# Substitutions in a minibinder against a Parvibaculum copper-binding protein

A histidine in a surface loop marks the site considered here on the copper-binding protein from Parvibaculum. Proline, glycine, valine and isoleucine residues form a largely nonpolar patch around it, bordered by glutamates and glutamines. The binder is a helical miniprotein of 93 residues.

Target sequence: MKMRFAALLTASLALATSSAFASDMDDGHNHAAAYGEPGDAKKADRTVTIEATEIAFNVKELTFRKGETVRFVFVNKGEQPHEFMIADAAELADHRQMMQQMAGMSMESMGHKSPNAISTEPGETKELVWTFTNAGEFQFACNYPGHAEVGMEGKIVVK

Starting binder: SAEDRAEAEHRFEQLLIFLRQLIESAARRARRASGSEDEARARLSPDSPEMRELLQDLKDRFHANVRGLASPEQLARRDRRFEEVMREELRRQ

Modelled complex:
């Protein structure tokens, strides 16, 4: 029966749907971190202003509730570029090392945007909206070379 | 430990990068705020009250950051290097 060789072609079409499964697997895991996820500005529970001077942030510790959505307003009052990045200690250290390597190569900043970070030029104001999905101790920092080392960092406690 | 001292050395090299940037920024600000080159140079003197306070604050912050990592000898050597870089950069401005 020559018509049953066409049934093998339908099994080959099932392999084509496997490609759709691989596409779906790319969607999920890189967005979920212990320290939270991008928030909806319309659902912000609180606005917090963070000011960066020449060598400091205006705060050293922030406390939030589990599930709280916070609108961070980051104001660069200094004459240098500054970053505000929320993460755990390990990710902050990794990002800092990456930025140190880029500065050492004398390259223009790569356009890698992180959903958990904002960068500002002198005099800029930018916003980051973040939802703290898990209780824990996290951090914020400026990861430009030398900035965290002089104290541009702080603690985030989520209860 | 040797690992702690290596980390402190790394952080000090980052501090020197920051110090140069800070002095360059201060120089730009001084030029914008001054009516003459002599006035701008006076603002950038390491002995001016503002510069002395800023540079001492920076050194204190670094010492606090590396406490428990750096040896006393390492700190003394790095303090001398800090002064060298600071004076060199101020002269370049």
């Amino acid at each position: 029966m020559k018509m049953r060789f066409a049934a093998l072609l339908t099994a080959s079409l099932a392999l084509a749907t496997s490609s759709a499964f691989a596409s779906d697997m790319d969607d999920g895991h890189n967005h979920a971190a212990a320290y939270g996820e991008p928030g909806d500005a319309k659902k912000a529970d609180r606005t917090v202003t963070i000011e960066a001077t020449e060598i400091a942030f205006n705060v050293k510790e922030l406390t939030f509730r589990k599930g709280e959505t916070v609108r961070f307003v980051f104001v660069n009052k200094g004459e240098q570029p500054h970053e505000f990045m929320i993460a755990d200690a390990a990710e902050l250290a990794d990002h800092r090392q990456m930025m140190q390597q880029m500065a050492g190569m004398s390259m223009e900043s790569m356009g890698h945007k992180s959903p958990n970070a904002i960068s500002t030029e002198p005099g800029e104001t930018k916003e980051l909206v973040w939802t703290f999905t898990n209780a824990g101790e996290f951090q914020f920092a400026c990861n430009y070379p030398g900035h965290a080392e002089v104290g541009m960092e702080g603690k985030i406690v989520v209860k | 430990s040797a690992e702690d001292r290596a980390e402190a050395e790394h952080r000090f090299e980052q501090l020197l990068i920051f110090l140069r940037q800070l002095i360059e920024s201060a120089a730009r600000r001084a030029r914008r705020a001054s009516g003459s080159e002599d006035e701008a140079r006076a603002r950038l003197s390491p002995d001016s009250p503002e510069m002395r306070e800023l540079l001492q604050d920076l050194k204190d912050r670094f010492h606090a950051n590396v406490r428990g990592l750096a040896s006393p000898e390492q700190l003394a050597r790095r303090d001398r290097r800090f002064e060298e870089v600071m004076r060199e950069e101020l002269r370049r401005q």

All structures and binding outcomes here are computational predictions, not measurements made in a laboratory.

In the starting model, the binder's first helix lays F18 against target I55, G146, H147 and V150, while its R29 and R32 form salt bridges with target E54 and E79, respectively. The third helix brings L54, L58, R61 and N65 alongside. Each trial is made on, and compared with, the best design so far, called the incumbent.

## Trial 1: Q14D/F18R/Q21N

Q14D/F18R/Q21N is strongly disfavored by the calculation, which finds no reliable pose. In the incumbent, binder Q14 lies against target Q100 and E149, binder F18 covers the nonpolar patch, and binder Q21 hydrogen-bonds to target H147. An aspartate beside a glutamate and a charge on nonpolar surface are both plausible liabilities, but their effects cannot be separated.

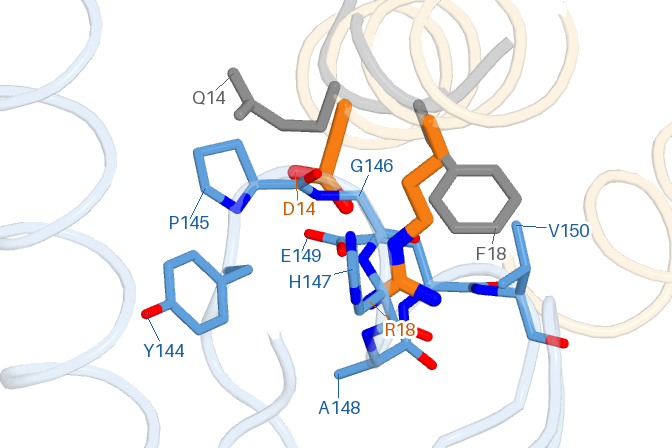
F18R and Q14D laid onto the incumbent's pose near target G146, H147, E149 and V150, with old side chains gray, new ones orange and target residues blue. Here and below, any dashes link polar atoms that lie close in one sampled model; the text goes by what most predictions agree on, which may be fewer bonds.

## Trial 2: Q21K/D57S/R61T

Predicted binding is much weaker with Q21K/D57S/R61T, and the variant cannot be placed with confidence. Binder D57 only grazes target I55, but binder R61 rests on target I55 and V150 and hydrogen-bonds to the latter's backbone. Threonine probably lacks that reach, and lysine may not reproduce the bond from binder Q21 to target H147.

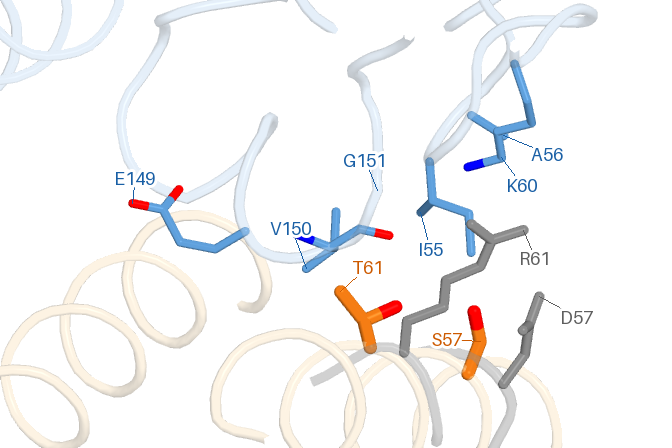
R61T and D57S laid onto the incumbent's pose beside target I55, K60 and V150.

## Trial 3: Q14L/F18S/S25L

The calculation disfavors Q14L/F18S/S25L. Both leucines keep the target neighbors of the residues they replace. Binder S18 hydrogen-bonds to the backbone of target G146 and still touches V150, but gives up the phenyl ring's contacts with I55 and H147. The new polar bond apparently does not repay the lost coverage.

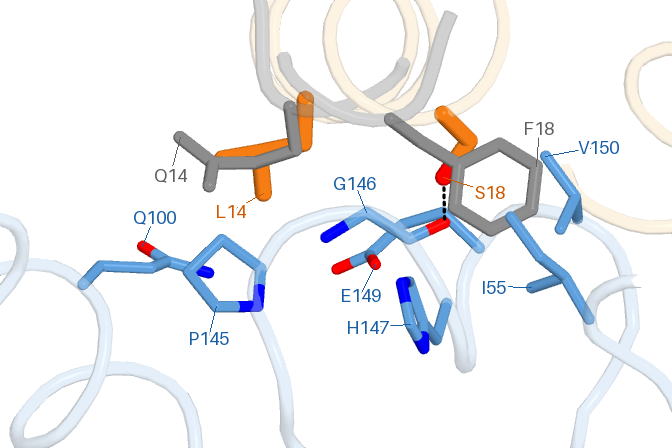
F18S and Q14L among target I55, Q100, G146, E149 and V150.

## Trial 4: H10Q/L15E/F18L

H10Q/L15E/F18L makes predicted binding much weaker, leaving no dependable pose. In the incumbent, binder H10 hydrogen-bonds to target Q100, and binder L15 sits at the edge of target V150. Glutamate at position 15 would bring a charge close to that valine and the acidic E149, while leucine at 18 offers less surface than phenylalanine.

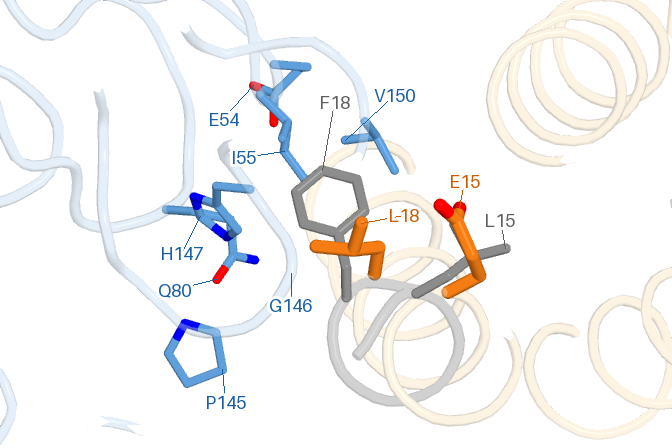
F18L and L15E near target I55, G146, H147 and V150.

## Trial 5: F18E/Q21H/S25R

F18E/Q21H/S25R is heavily disfavored, and no convincing complex emerges from the calculation. Arginine at binder position 25 could in principle pair with the neighboring target E79. Glutamate at 18, however, would have to shed water to occupy the ring's place against target I55 and V150, a likely penalty. Histidine at 21 may also disturb the bond to target H147.

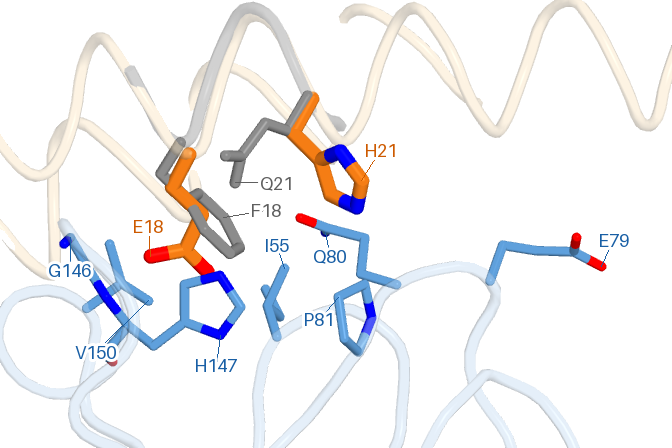
F18E and Q21H superimposed on the incumbent's pose, with target I55, Q80, H147 and V150.

## Trial 6: L22R/R28Q/N65T

With L22R/R28Q/N65T, predicted binding is much weaker. Binder R22 gains a salt bridge to target E54, which leucine only brushes. Yet binder Q28 and T65 lose their predecessors' hydrogen bonds to the backbones of target E79 and E149, perhaps because they are too short. An attractive new ion pair must be weighed against everything lost alongside it.

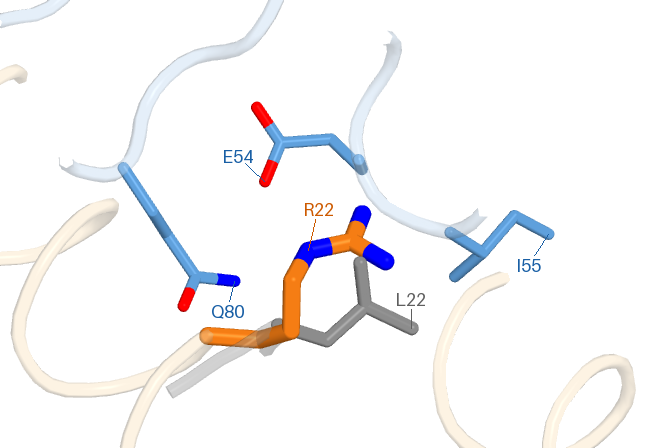
L22R beside target E54, I55 and Q80.

## Trial 7: E7A/R11A/R77E

E7A/R11A/R77E is favored by the calculation and becomes the incumbent. Binder A11 touches target E149 as the arginine does, and positions 7 and 77 have no lasting target contact before or after. Elsewhere, binder L15 settles against target V150, and binder F18 and Q21 engage target Q80, while hydrogen bonds to target H147 and the E79 backbone disappear. Alanine's preference for helices may help, but the contacts offer no clear explanation.

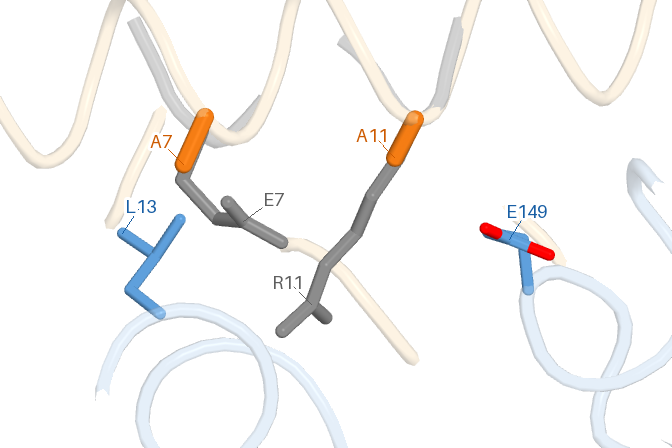
R11A and E7A near target L13 and E149, with the previous binder laid onto the new pose.

## Trial 8: Q21I/R61M/V66R

Against this incumbent, Q21I/R61M/V66R gives much weaker predicted binding and no trustworthy pose. Methionine could mimic the nonpolar stem of binder R61 on target I55 and V150, but lacks its charged tip. Isoleucine puts a branched side chain where binder Q21 meets target Q80, and arginine adds charge at position 66, previously without a steady target partner. Any of these could contribute.

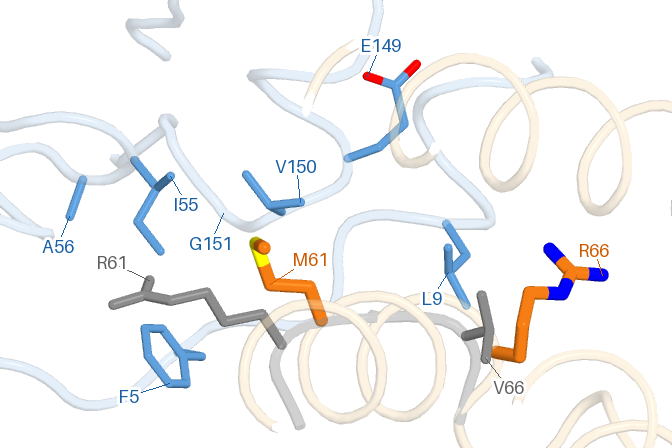
R61M and V66R placed on the incumbent's pose near target F5, I55, E149 and V150.

## Trial 9: Q14G/L15F/R28K

Q14G/L15F/R28K leaves predicted binding essentially unchanged, so the incumbent stays. Binder G14 largely loses glutamine's contact with target Q100, binder F15 keeps leucine's contact with target V150, and binder K28 gives up a marginal approach to target E79. These positions seem to have some latitude, although gains and losses could be cancelling.

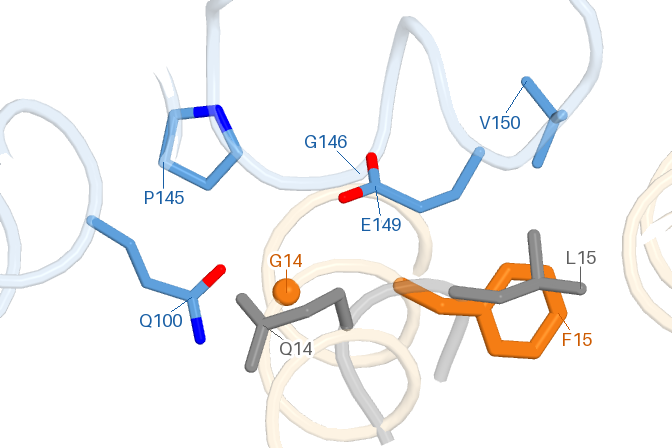
Q14G and L15F facing target Q100, P145, G146 and V150.

## Trial 10: R5E/R67A/R78M

Predicted binding is stronger with R5E/R67A/R78M, and all three substitutions are carried forward. They lie in the binder's first helix, a loop and the fourth helix, and none holds a steady target contact before or after. Binder L54 gains contact with target I55 as binder L15 loosens from target V150, which explains little. Removing positive charge may act indirectly, through the fold or longer-range electrostatics.

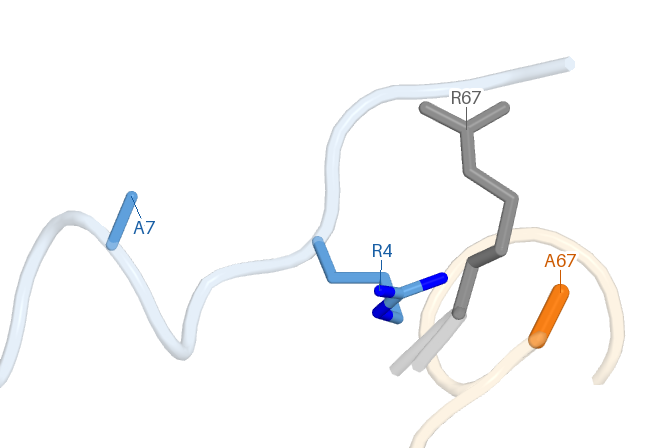
R67A with target R4 and A7.

## Trial 11: F18W/R29I/A67L

The calculation strongly disfavors F18W/R29I/A67L and cannot settle on a pose. Binder F18 fits among target I55, Q80, G146, H147 and V150, where tryptophan may be too large. However, isoleucine also removes the charge that binder R29 uses to pair with target E54 and E79, so ring size alone cannot be blamed. Binder position 67 has no steady contact to lose.

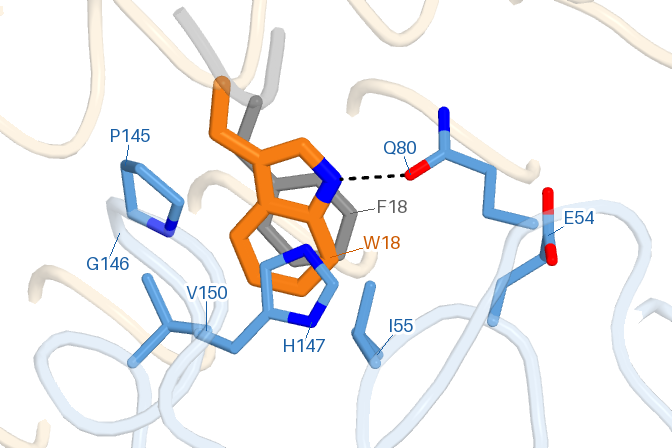
F18W surrounded by target I55, Q80, G146, H147 and V150.

## Trial 12: H10T/L58F/G68D

H10T/L58F/G68D weakens predicted binding. Binder T10 loses histidine's hydrogen bond to target Q100, and loop residue D68 stays off the target. Binder F58 meets target I55 and V150 as leucine does, but the pose shifts, separating binder A11 and Q14 from target E149 and binder I17 from target P145. The larger ring may be levering the helices out of position.

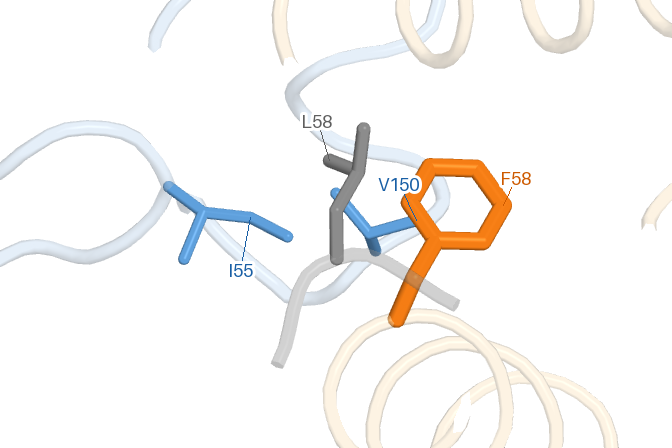
L58F against target I55 and V150.

## Trial 13: Q14Y/L15R/R32N

Q14Y/L15R/R32N is strongly disfavored in the calculation, with no reliable placement of the binder. Neutral asparagine cannot maintain the salt bridge from binder R32 to target E79. Tyrosine adds bulk where binder Q14 fits against target Q100 and E149, and arginine at 15 brings charge toward target G146 and V150. Each is a possible cost.

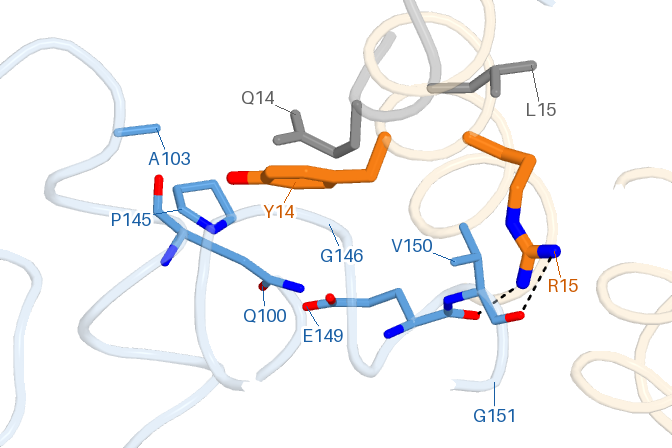
Q14Y and L15R near target Q100, G146, E149 and V150.

## Trial 14: Q14N/I17V/R61F

Predicted binding is much weaker for Q14N/I17V/R61F, whose pose is uncertain. The first two substitutions shorten binder side chains that reach target Q100, E149 and P145. The third replaces a flexible arginine over target I55 and V150 with a rigid ring. Trimming one helix's contacts while adding a ring to the other may spoil their joint fit.

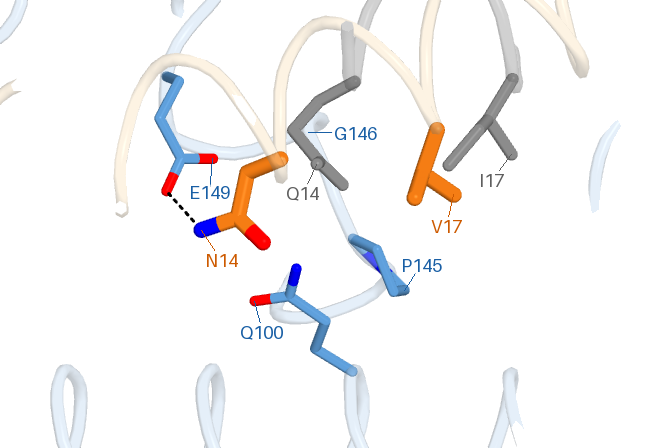
Q14N and I17V opposite target Q100, P145 and E149.

## Trial 15: A7P/L58F/L69I

A7P/L58F/L69I is disfavored by the calculation. Binder F58 again retains target I55 and V150, and again the pose shifts, with binder H10 losing its bond to target Q100. Binder position 69 moves from target A6 to target L8 and A11. The repeated shift casts suspicion on L58F, although proline, which lacks a backbone amide hydrogen, may also distort the first helix.

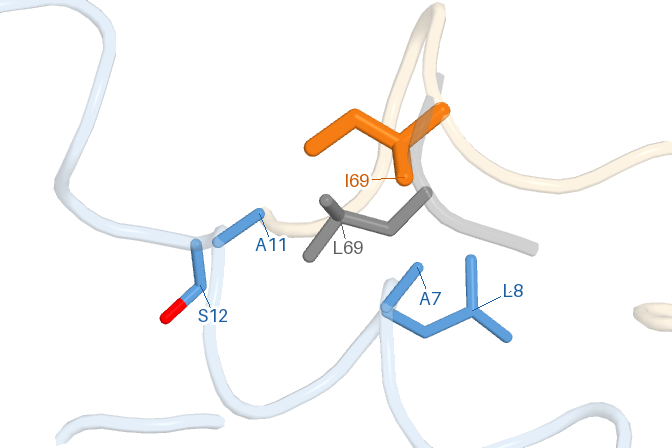
L69I near target L8 and A11, with the incumbent laid onto the new pose.

## Trial 16: H10Q/F18L/L44Y

H10Q/F18L/L44Y yields weaker predicted binding. Binder Q10 scarcely reaches target Q100, binder L18 keeps the nonpolar patch but loses target Q80, and binder Y44 makes no lasting contact. The pose shifts, breaking the salt bridges from binder R29 to target E54 and from binder R32 to target E79. The same H10Q/F18L pair has no dependable pose in trial 4, suggesting that L15E adds harm there, though the backgrounds differ.

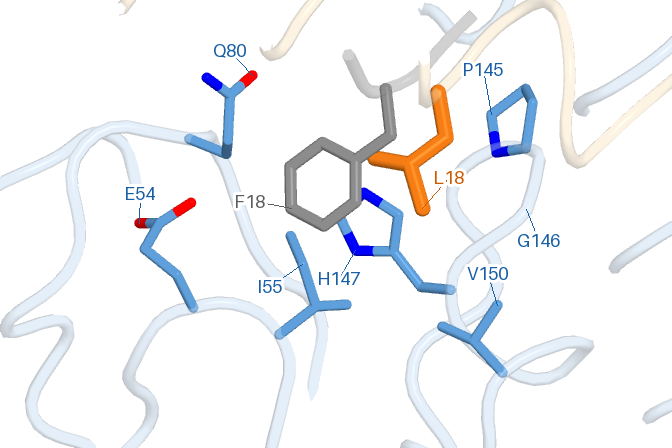
F18L among target I55, Q80, H147 and V150.

## Trial 17: Q14N/R61H/L69M

The calculation disfavors Q14N/R61H/L69M. Locally the changes look reasonable: binder N14 hydrogen-bonds to target Q100 and E149, and binder H61 still covers target I55 and V150. But binder M69 loses leucine's contact with target A6, and binder F18, L22 and R29 lose interactions with target Q80, I55 and E54, respectively. These scattered losses may outweigh the new bonds.

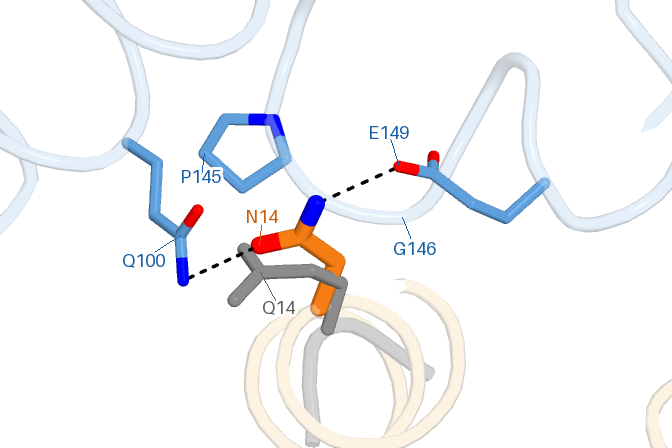
Q14N beside target Q100, P145 and E149.

## Trial 18: L15V/A33E/M51L

Predicted binding is stronger with L15V/A33E/M51L, which becomes the incumbent. Whereas binder L15 only skims target G146 and V150, the compact valine sits against target E149 and V150. Binder positions 33 and 51 remain out of steady contact, and binder L54 leaves target I55. Valine's closer fit is the most visible explanation, but indirect effects of the other substitutions remain possible.

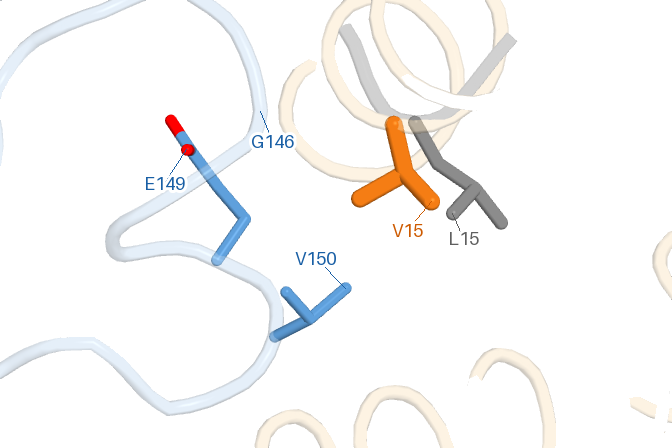
L15V next to target G146, E149 and V150.

## The design carrying R5E/E7A/R11A/L15V/A33E/M51L/R67A/R77E/R78M

The best design overall combines the substitutions of trials 7, 10 and 18. Its predicted binding is much stronger than that of the starting binder, and its interface is modelled with confidence.

Final binder: SAEDEAAAEHAFEQVLIFLRQLIESAARRARRESGSEDEARARLSPDSPELRELLQDLKDRFHANVAGLASPEQLAEMDRRFEEVMREELRRQ

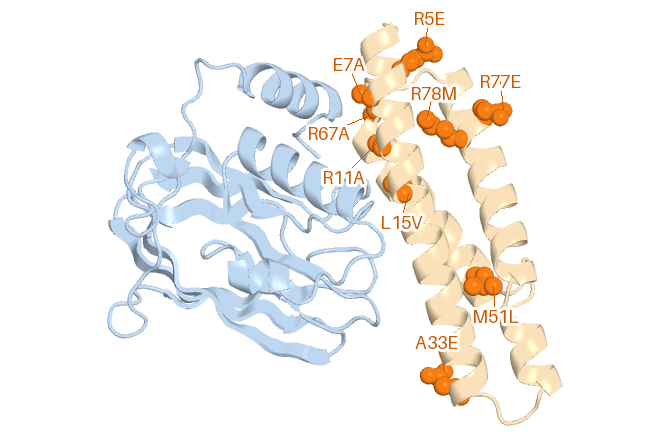
The whole final complex, with the target pale blue, the binder pale orange and side chains that differ from the start as orange spheres.

## What this target wants from a binder

The predictions favor a nonpolar center with phenylalanine at binder position 18, spanning target I55, Q80, G146, H147 and V150. Every variant replacing it fares worse, though always with other substitutions present. Around it, the favored binder has a compact valine at 15, isoleucine at 17 on target P145, leucines at 22 and 58 on target I55, and a long arginine at 61 across target I55 and V150.

At the rim, the models favor polar side chains with sufficient reach. Binder H10 hydrogen-bonds to target Q100, binder S25 to target Q80 and the E79 backbone, and binder N65 to the backbone of target E149. Binder R29 and R32 pair with target E79. Nonpolar binder residues A7, A11, V66 and L69 also meet the target's N-terminal helix at F5 or L9.

The calculations argue against sets of substitutions that put charge at binder position 15 or 18, enlarge 18 or 58, or remove arginine from 29, 32 or 61. They favor sets that leave those anchors in place while replacing peripheral arginines and refining the edge of the nonpolar patch.